# Refining a nanobody against a PilZ domain-containing protein

The target is a PilZ domain-containing protein from Oceanospirillaceae, and the sequence shown may be just one domain of it.

Target sequence: MTVQTSADQRMEPRWVLKSTVSVFQTDTKEYLGLLVNCSTAGLMLSTYQPMEPGVTINIDLVDIPPNIDGRRTGQCTAEVMWSDQLTPSLYGSGCRVIEATDIMRSMMKQYTHT

Starting nanobody: DVQLVESGGGLVQAGGSLRLSCAASGFTLSSSHVYWGRQAPGKGREWVSDISPNGGKKYYASSVKGRFTISRDNAKNTLYLQMNNLKPEDTALYYCVKLDPGFNGSIEYVWGQGTQVTVSS

Predicted starting complex, target first:
Amino acid sequence: MTVQTSADQRMEPRWVLKSTVSVFQTDTKEYLGLLVNCSTAGLMLSTYQPMEPGVTINIDLVDIPPNIDGRRTGQCTAEVMWSDQLTPSLYGSGCRVIEATDIMRSMMKQYTHT
Amino acid sequence: DVQLVESGGGLVQAGGSLRLSCAASGFTLSSSHVYWGRQAPGKGREWVSDISPNGGKKYYASSVKGRFTISRDNAKNTLYLQMNNLKPEDTALYYCVKLDPGFNGSIEYVWGQGTQVTVSS
């Protein structure tokens, strides 16, 4: 049973995506994990490595069907604000976006409104 | 609709093998976080194994490492758990679990119905 009912007191709804956007480190092209949530200014990521709060990361977000027709890559620089363990292998991290490409900003707006 | 349907459970003697399947619909496994968990009778839920969406990294609970192997078939959108050298303590209801973003900015968990594995001595 999916919990997709009442919004919390902050009243900023986040849409459940049918597919999750993949996240790679820009420089090394290493697979980091998935985009879990986003807003116009922030990202929530799930990764297979812990992240240290205060660190700045450069990431590529890759979006493919069925989210879009074809392939789209956004790129941003983000600061890790918090990181928590979700499972023994998986970590969730909240990040503040510092700089982003035009494609990345478009992706964030689309996910926030969909 | 997002669905996870487990199958392949059954009764097996200790030392035996089973292969569990988790058929996913309504989303793409290779772009999602989905893992195997289990719940033994009278106990809490236990994480068992997961595989990174690109398939490059596989992770196991210490109690099953070396005996269980997780894999995924992207064309069939199906997650597998190969269980070898089964022990009575592996007896449990086995589930697939998907992480979803919640409407309140939290992470939500979507559970399958589970498939029963019973290991007799």

The site spans strands and loops, mixing the target's hydrophobic Leu34, Val36, Leu86 and Leu90 with Tyr31, Tyr48 and the polar Ser46 and Ser89. At the start, the binder's His33 in CDR1 hydrogen-bonds to Ser46 and Tyr48, CDR2 lies against the two tyrosines, and CDR3 reaches Val36, Leu86 and Leu90. Numbering is sequential along each chain and follows no antibody scheme.

All structures here are computer-generated, and the effects on binding are predicted from them, not measured. Each step edits the working design, meaning the best one so far.

## 1. Y59Q

Does Y59Q help or harm binding?

It is predicted to harm it, so the edit is dropped. The binder's Tyr59 in CDR2 rests against target Tyr48 and Ser89. With glutamine, the nanobody cannot be placed reliably, which suggests that the ring provides useful packing.

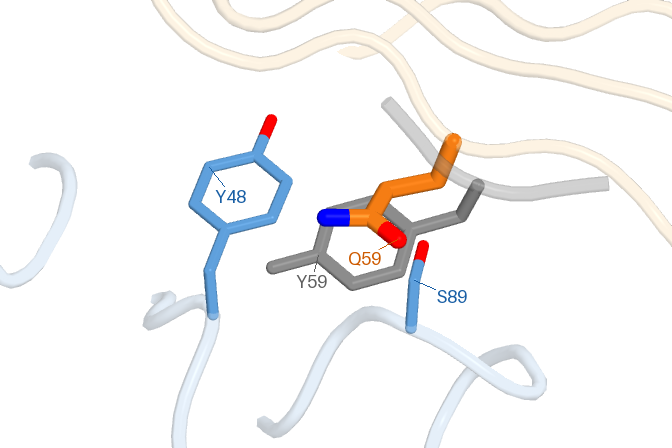
Y59Q beside target Tyr48 and Ser89, with the old side chain gray, the new one orange and target residues blue. Only one of the repeated predictions is pictured each time, with dashes for its possible hydrogen bonds; the text goes by what most predictions agree on, which may be fewer bonds.

## 2. P101G

Is P101G favourable or unfavourable for binding?

Unfavourable, by prediction, and proline stays. The binder's Pro101 in CDR3 contacts target Val36 and Asn37, whereas the glycine version has no dependable modelled arrangement. Glycine removes nonpolar surface and loosens the backbone, and either could matter.

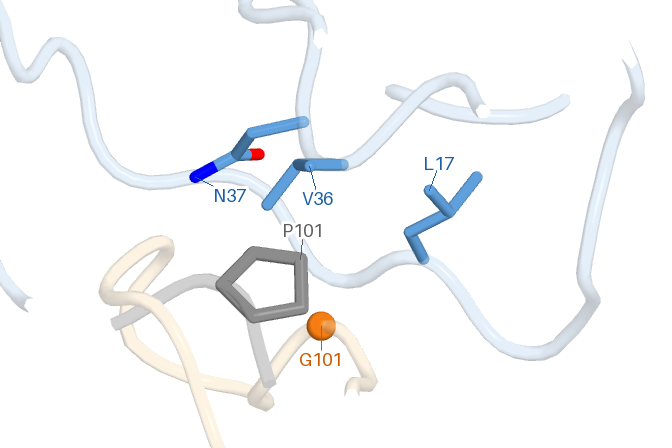
P101G with target Leu17, Val36 and Asn37.

## 3. Y59R

Could Y59R weaken the interaction?

Yes, weaker binding is predicted, and tyrosine is retained. Arginine replaces the ring lying against target Tyr48 and Ser89, and the binding geometry becomes uncertain. As with glutamine, a flexible polar side chain seems a poor substitute for an aromatic face.

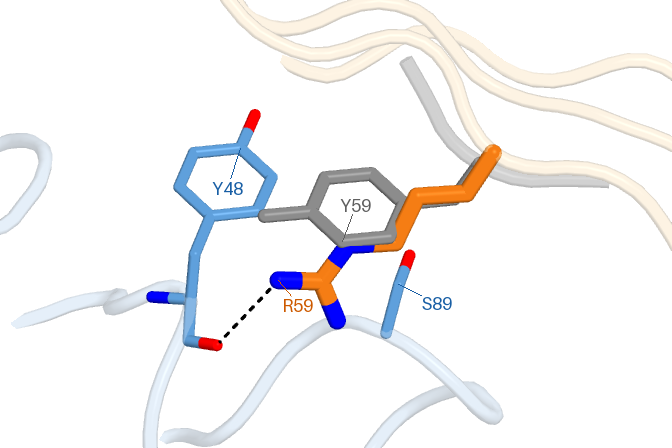
Y59R with target Tyr48 and Ser89.

## 4. P53W

What effect does P53W have on binding?

Predicted binding suffers, and the edit is discarded. The binder's Pro53 in CDR2 nestles against target Tyr31, Leu34 and Tyr48. Tryptophan yields no trustworthy complex, perhaps because its double ring is too bulky for that space.

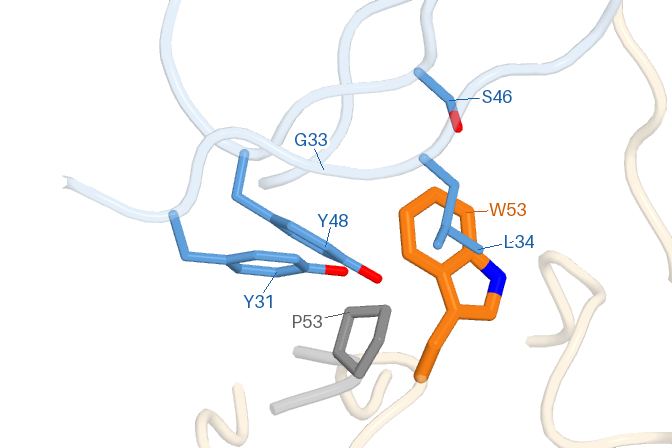
P53W with target Tyr31, Leu34 and Tyr48.

## 5. P101I

Does P101I strengthen, weaken or preserve binding?

It strengthens it, by the computed estimate, and joins the working design. Isoleucine keeps proline's contact with target Val36 and trades Asn37 for Leu86, a plausible match for a hydrocarbon side chain.

The nanobody also shifts, adding contacts that may contribute. Its Lys57 forms a salt bridge with target Glu30, its Tyr59 hydrogen-bonds to the backbone of target Tyr48, and its Leu99 reaches target Leu86.

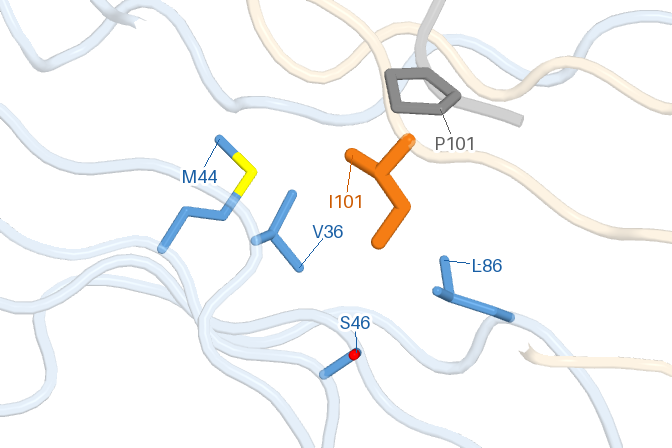
P101I with target Val36, Met44 and Leu86, the old binder overlaid on the new pose.

## 6. G105P and S106P

Would G105P with S106P change how well the nanobody binds?

Yes, it is expected to bind more weakly, so neither is kept. In CDR3, Gly105 only grazes target Met44, and Ser106 has no lasting contact, nor does either proline. The binder loses Tyr59's hydrogen bond to target Tyr48 and Leu99's packing against target Leu90, so stiffening the loop may disturb contacts elsewhere.

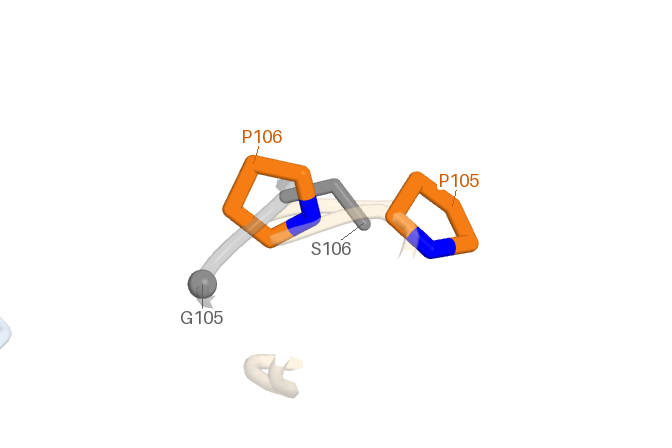
G105P and S106P, the old binder overlaid on the new pose, with no target residue near enough to draw.

## 7. S52M

Does S52M help binding or harm it?

It helps in the prediction and is carried forward. At this CDR2 position, serine and methionine both touch target Tyr31 and Tyr48, but methionine's longer, nonpolar side chain probably covers the rings better. The gain comes despite losing the binder's Lys57 salt bridge and Tyr59 hydrogen bond from step 5.

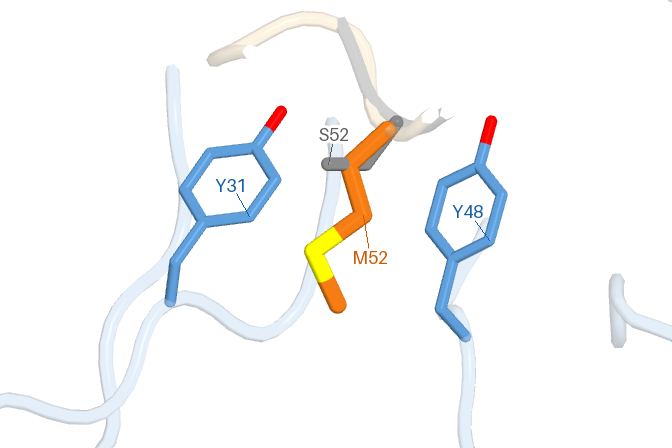
S52M with target Tyr31 and Tyr48.

## 8. P53L and Y59F

Are P53L and Y59F together favourable or unfavourable?

They are predicted to be favourable, and both are adopted. The binder's Leu53 keeps target Leu34 and exchanges proline's packing against Tyr31 and Tyr48 for a backbone hydrogen bond to Tyr48. Its Phe59 retains target Tyr48 and Ser89, suggesting the hydroxyl is dispensable, while its Met52 loses Tyr31. Neither edit can be credited alone.

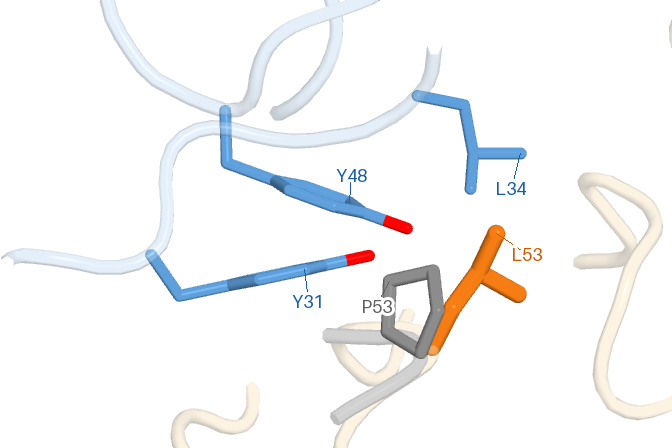
P53L with target Tyr31, Leu34 and Tyr48.

## 9. N54I, G102S, N104F and I107V

Do N54I, G102S, N104F and I107V strengthen, weaken or preserve binding?

They strengthen modelled binding, and all four enter the working design. In CDR2, Ile54 adds target Phe24 to asparagine's contact with Tyr31.

The CDR3 edits touch little. Ser102 still brushes target Asn37 but no longer Met44, Phe104 loses faint contacts with target Thr5 and Arg10, and Val107 only skims target Leu86, where isoleucine packed. The binder's Met52 regains Tyr31. Better aromatic coverage is a plausible explanation, but no edit is isolated.

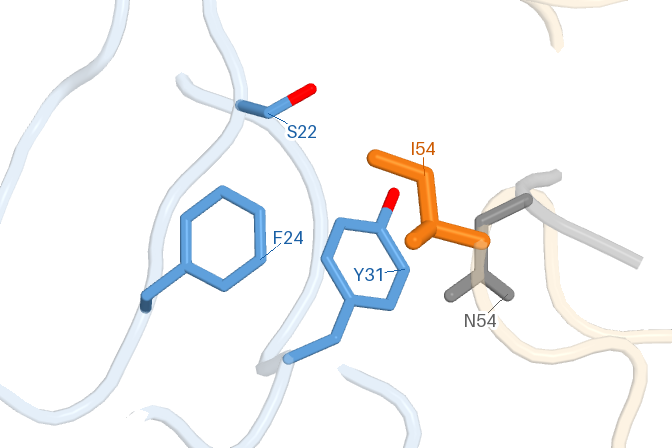
N54I with target Ser22, Phe24 and Tyr31.

## 10. G105K

Would G105K make the nanobody bind any differently?

Essentially no differently, by prediction, so glycine stays. Where glycine grazes target Met44, lysine lies against target Trp82. Meanwhile the binder's framework Trp47 loses target Thr87, and the changes may offset each other.

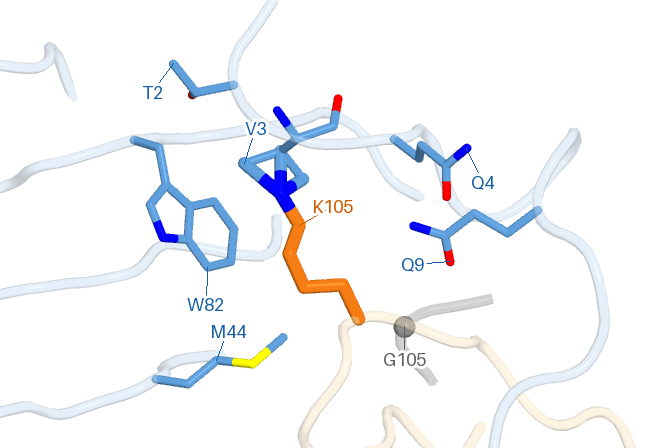
G105K with target residues including Met44 and Trp82.

## 11. D50I, I54F, L99I and F104Y

Could D50I, I54F, L99I and F104Y weaken the interaction?

Yes, predicted binding is far weaker, and the set is rejected. Beforehand, the binder's Asp50 in CDR2 hydrogen-bonds to target Ser89, its Ile54 meets Phe24 and Tyr31, and its Leu99 meets Leu86 and Leu90. Its Phe104 has no stable partner. The variant cannot be positioned with confidence. Isoleucine cannot supply aspartate's hydrogen bond, but any of the edits could contribute.

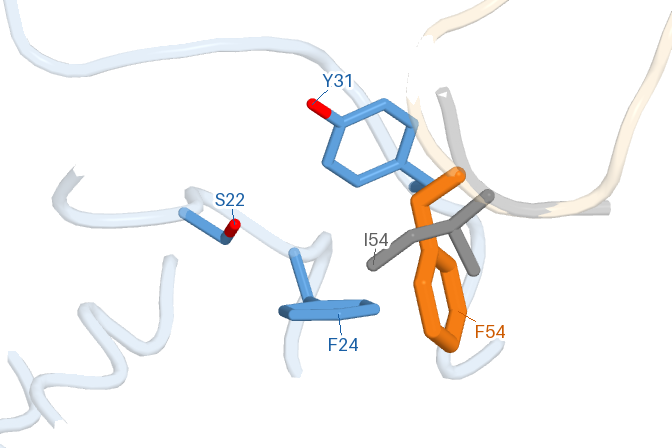
I54F with target Ser22, Phe24 and Tyr31.

## 12. I101G and Y109R

How do I101G and Y109R affect binding?

Computed binding suffers greatly, and both are dropped. The binder's Gly101 gives up packing against target Val36 and Leu86 for a backbone hydrogen bond to Asn37. Its Arg109 in CDR3 hydrogen-bonds to the backbone of Leu86, which tyrosine hardly reached. The nanobody shifts, and its Phe103 leaves target Trp15. The new polar contacts apparently cannot replace the lost hydrophobic ones.

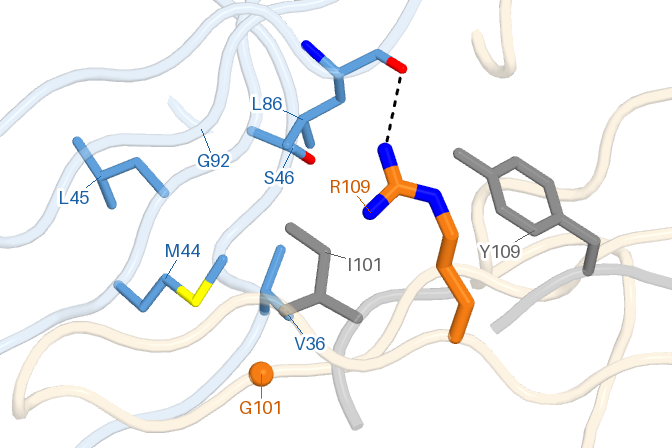
I101G and Y109R with target Val36, Met44 and Leu86.

## 13. L53R

Does L53R help or harm binding?

It is predicted to harm it severely, so leucine remains. In the working design, Leu53 touches target Tyr31 and Leu34 and makes a backbone hydrogen bond to Tyr48. Arginine keeps the packing but bonds to Tyr31 instead, and the nanobody moves, bringing its Trp47 against target Ser89. Placing a charge on this largely nonpolar patch may be costly.

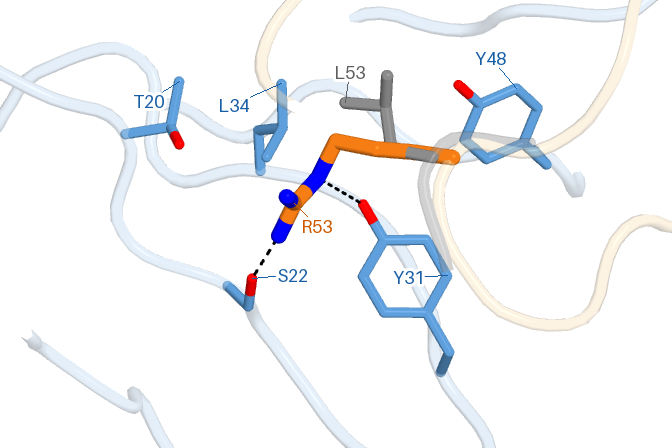
L53R with target Tyr31, Leu34 and Tyr48.

## 14. I101M

Is I101M favourable or unfavourable?

Neither: it looks neutral in the model, and isoleucine stays. Methionine keeps target Val36 and Leu86 and adds Met44, Trp82 and Gly92, while the binder's Phe103 loses target Trp15. Touching more residues need not improve a design.

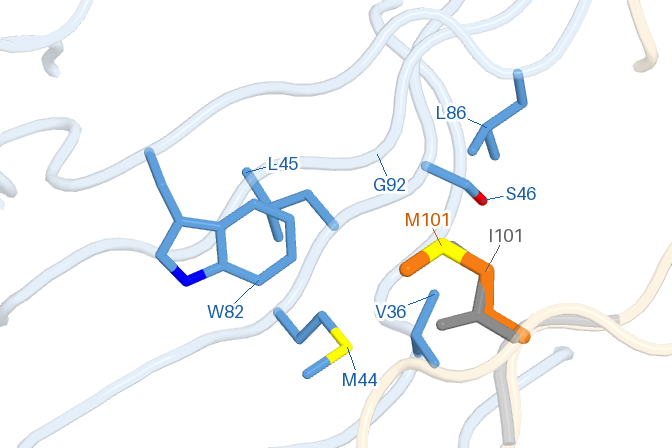
I101M with target Val36, Met44, Trp82, Leu86 and Gly92.

## 15. D50T, I54T, G105A and V107W

Could D50T, I54T, G105A and V107W weaken binding?

Yes, a large loss is predicted, and none is kept. The edits alter the binder's hydrogen-bond partner for target Ser89, its packing against Phe24 and Tyr31, and its glancing contacts with Met44 and Leu86. No reliable complex emerges, so contacts cannot show which change is responsible.

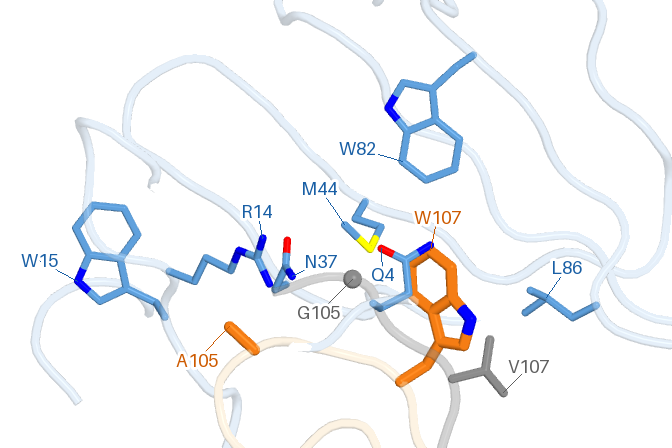
V107W and G105A with target residues including Met44, Trp82 and Leu86.

## 16. M52N and I101L

What do M52N and I101L do to binding?

Modelled binding becomes much worse, and the pair is discarded. The binder's Asn52 keeps target Tyr48 but loses Tyr31, and its Leu53 loses the backbone hydrogen bond to Tyr48. Its Leu101 retains target Val36 and Leu86 and adds Met44. The losses point toward CDR2, although leucine's different shape at 101 may also matter.

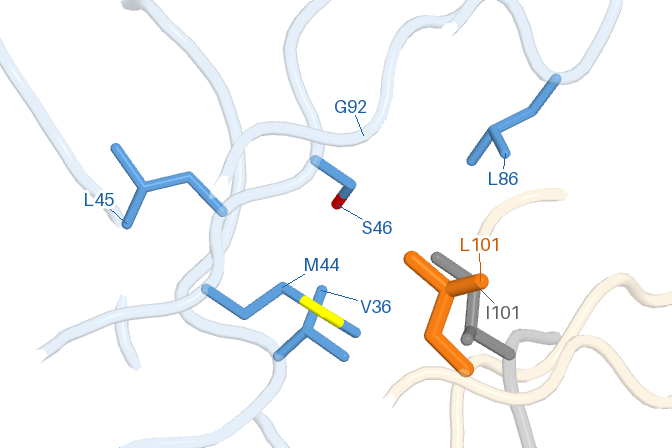
I101L with target Val36, Met44 and Leu86.

## 17. I54V

Does I54V strengthen, weaken or preserve binding?

It preserves it, by the computed estimate, and the working design is unchanged. The shorter valine holds target Tyr31 but no longer reaches Phe24. This suggests that the Phe24 contact gained in step 9 is not essential.

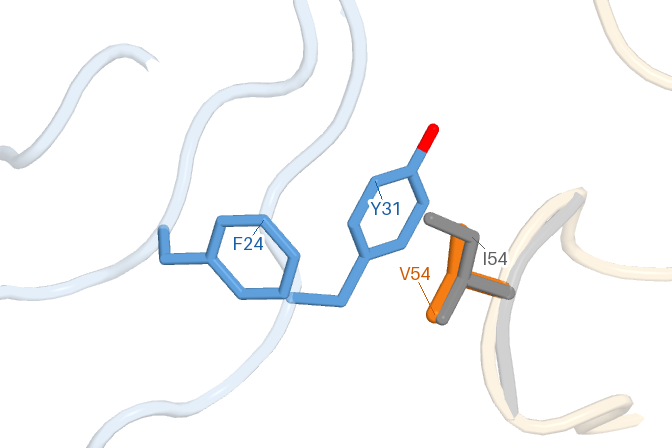
I54V with target Phe24 and Tyr31, the old binder overlaid on the new pose.

## 18. H33Y, F59T, L99N and S102Y

Would H33Y, F59T, L99N and S102Y change how well the nanobody binds?

Yes, it is expected to bind far more weakly, and all are rejected. The set replaces the histidine bonded to target Ser46 and Tyr48, the ring against Tyr48 and Ser89, the leucine against Leu86 and Leu90, and a serine brushing Asn37. The resulting placement is uncertain, plausibly because several anchors change at once.

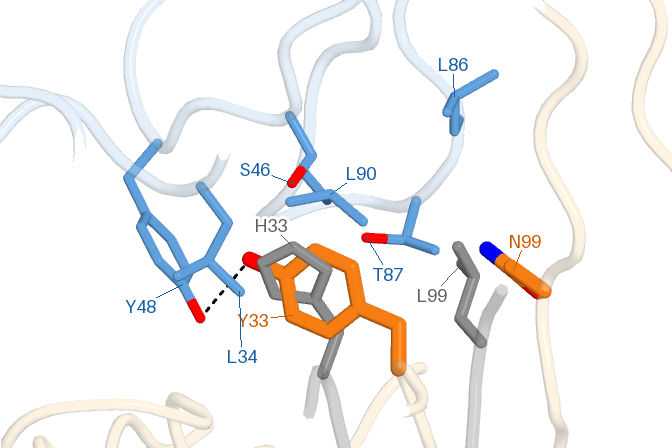
H33Y and L99N with target Ser46, Tyr48, Leu86 and Leu90.

## 19. D50G and I101V

Do D50G and I101V help or harm binding?

They harm predicted binding greatly, and neither is adopted. The binder's Gly50 loses aspartate's hydrogen bond and packing with target Ser89. Its Val101 keeps target Val36 but trades Leu86 for Met44. Its Leu99 also leaves target Leu90, and its Phe103 leaves target Trp15. Either edit, or both, may cause the decline.

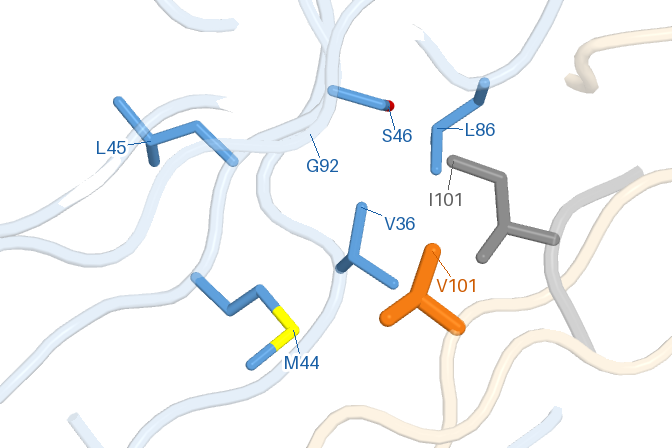
I101V with target Val36, Met44 and Leu86.

## What this target wants from a binder

The best design carries S52M, P53L, N54I, Y59F, P101I, G102S, N104F and I107V. It is predicted to bind far better than the start, with a confidently modelled interface.

Final nanobody: DVQLVESGGGLVQAGGSLRLSCAASGFTLSSSHVYWGRQAPGKGREWVSDIMLIGGKKFYASSVKGRFTISRDNAKNTLYLQMNNLKPEDTALYYCVKLDISFFGSVEYVWGQGTQVTVSS

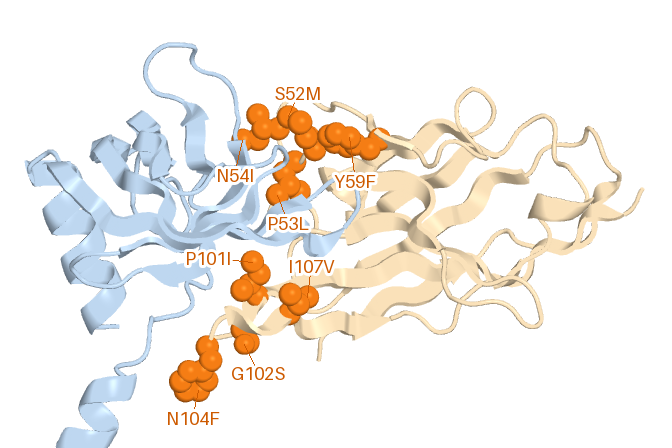
The whole final complex, with the target pale blue, the binder pale orange and side chains that differ from the start as orange spheres.

The predictions favour a nonpolar CDR2 over the target's Tyr31, Leu34 and Tyr48: methionine at 52, leucine at 53, isoleucine or valine at 54, and an aromatic ring at 59. In CDR3, they favour isoleucine or methionine at 101 against target Val36 and Leu86. Alongside it, the binder's Leu99 covers target Leu86 and Leu90, and its Phe103 covers target Trp15 and Val16.

They also favour keeping the binder's His33, hydrogen-bonded to target Ser46 and Tyr48, and its Asp50, bonded to target Ser89, although these two and Leu99 are only ever changed alongside other edits. The binder's Tyr35 and Trp47 rest against target Thr87 and remain untested.

The predictions argue against tryptophan or arginine at binder position 53, glutamine or arginine at 59, glycine at 101, and paired prolines at 105 and 106.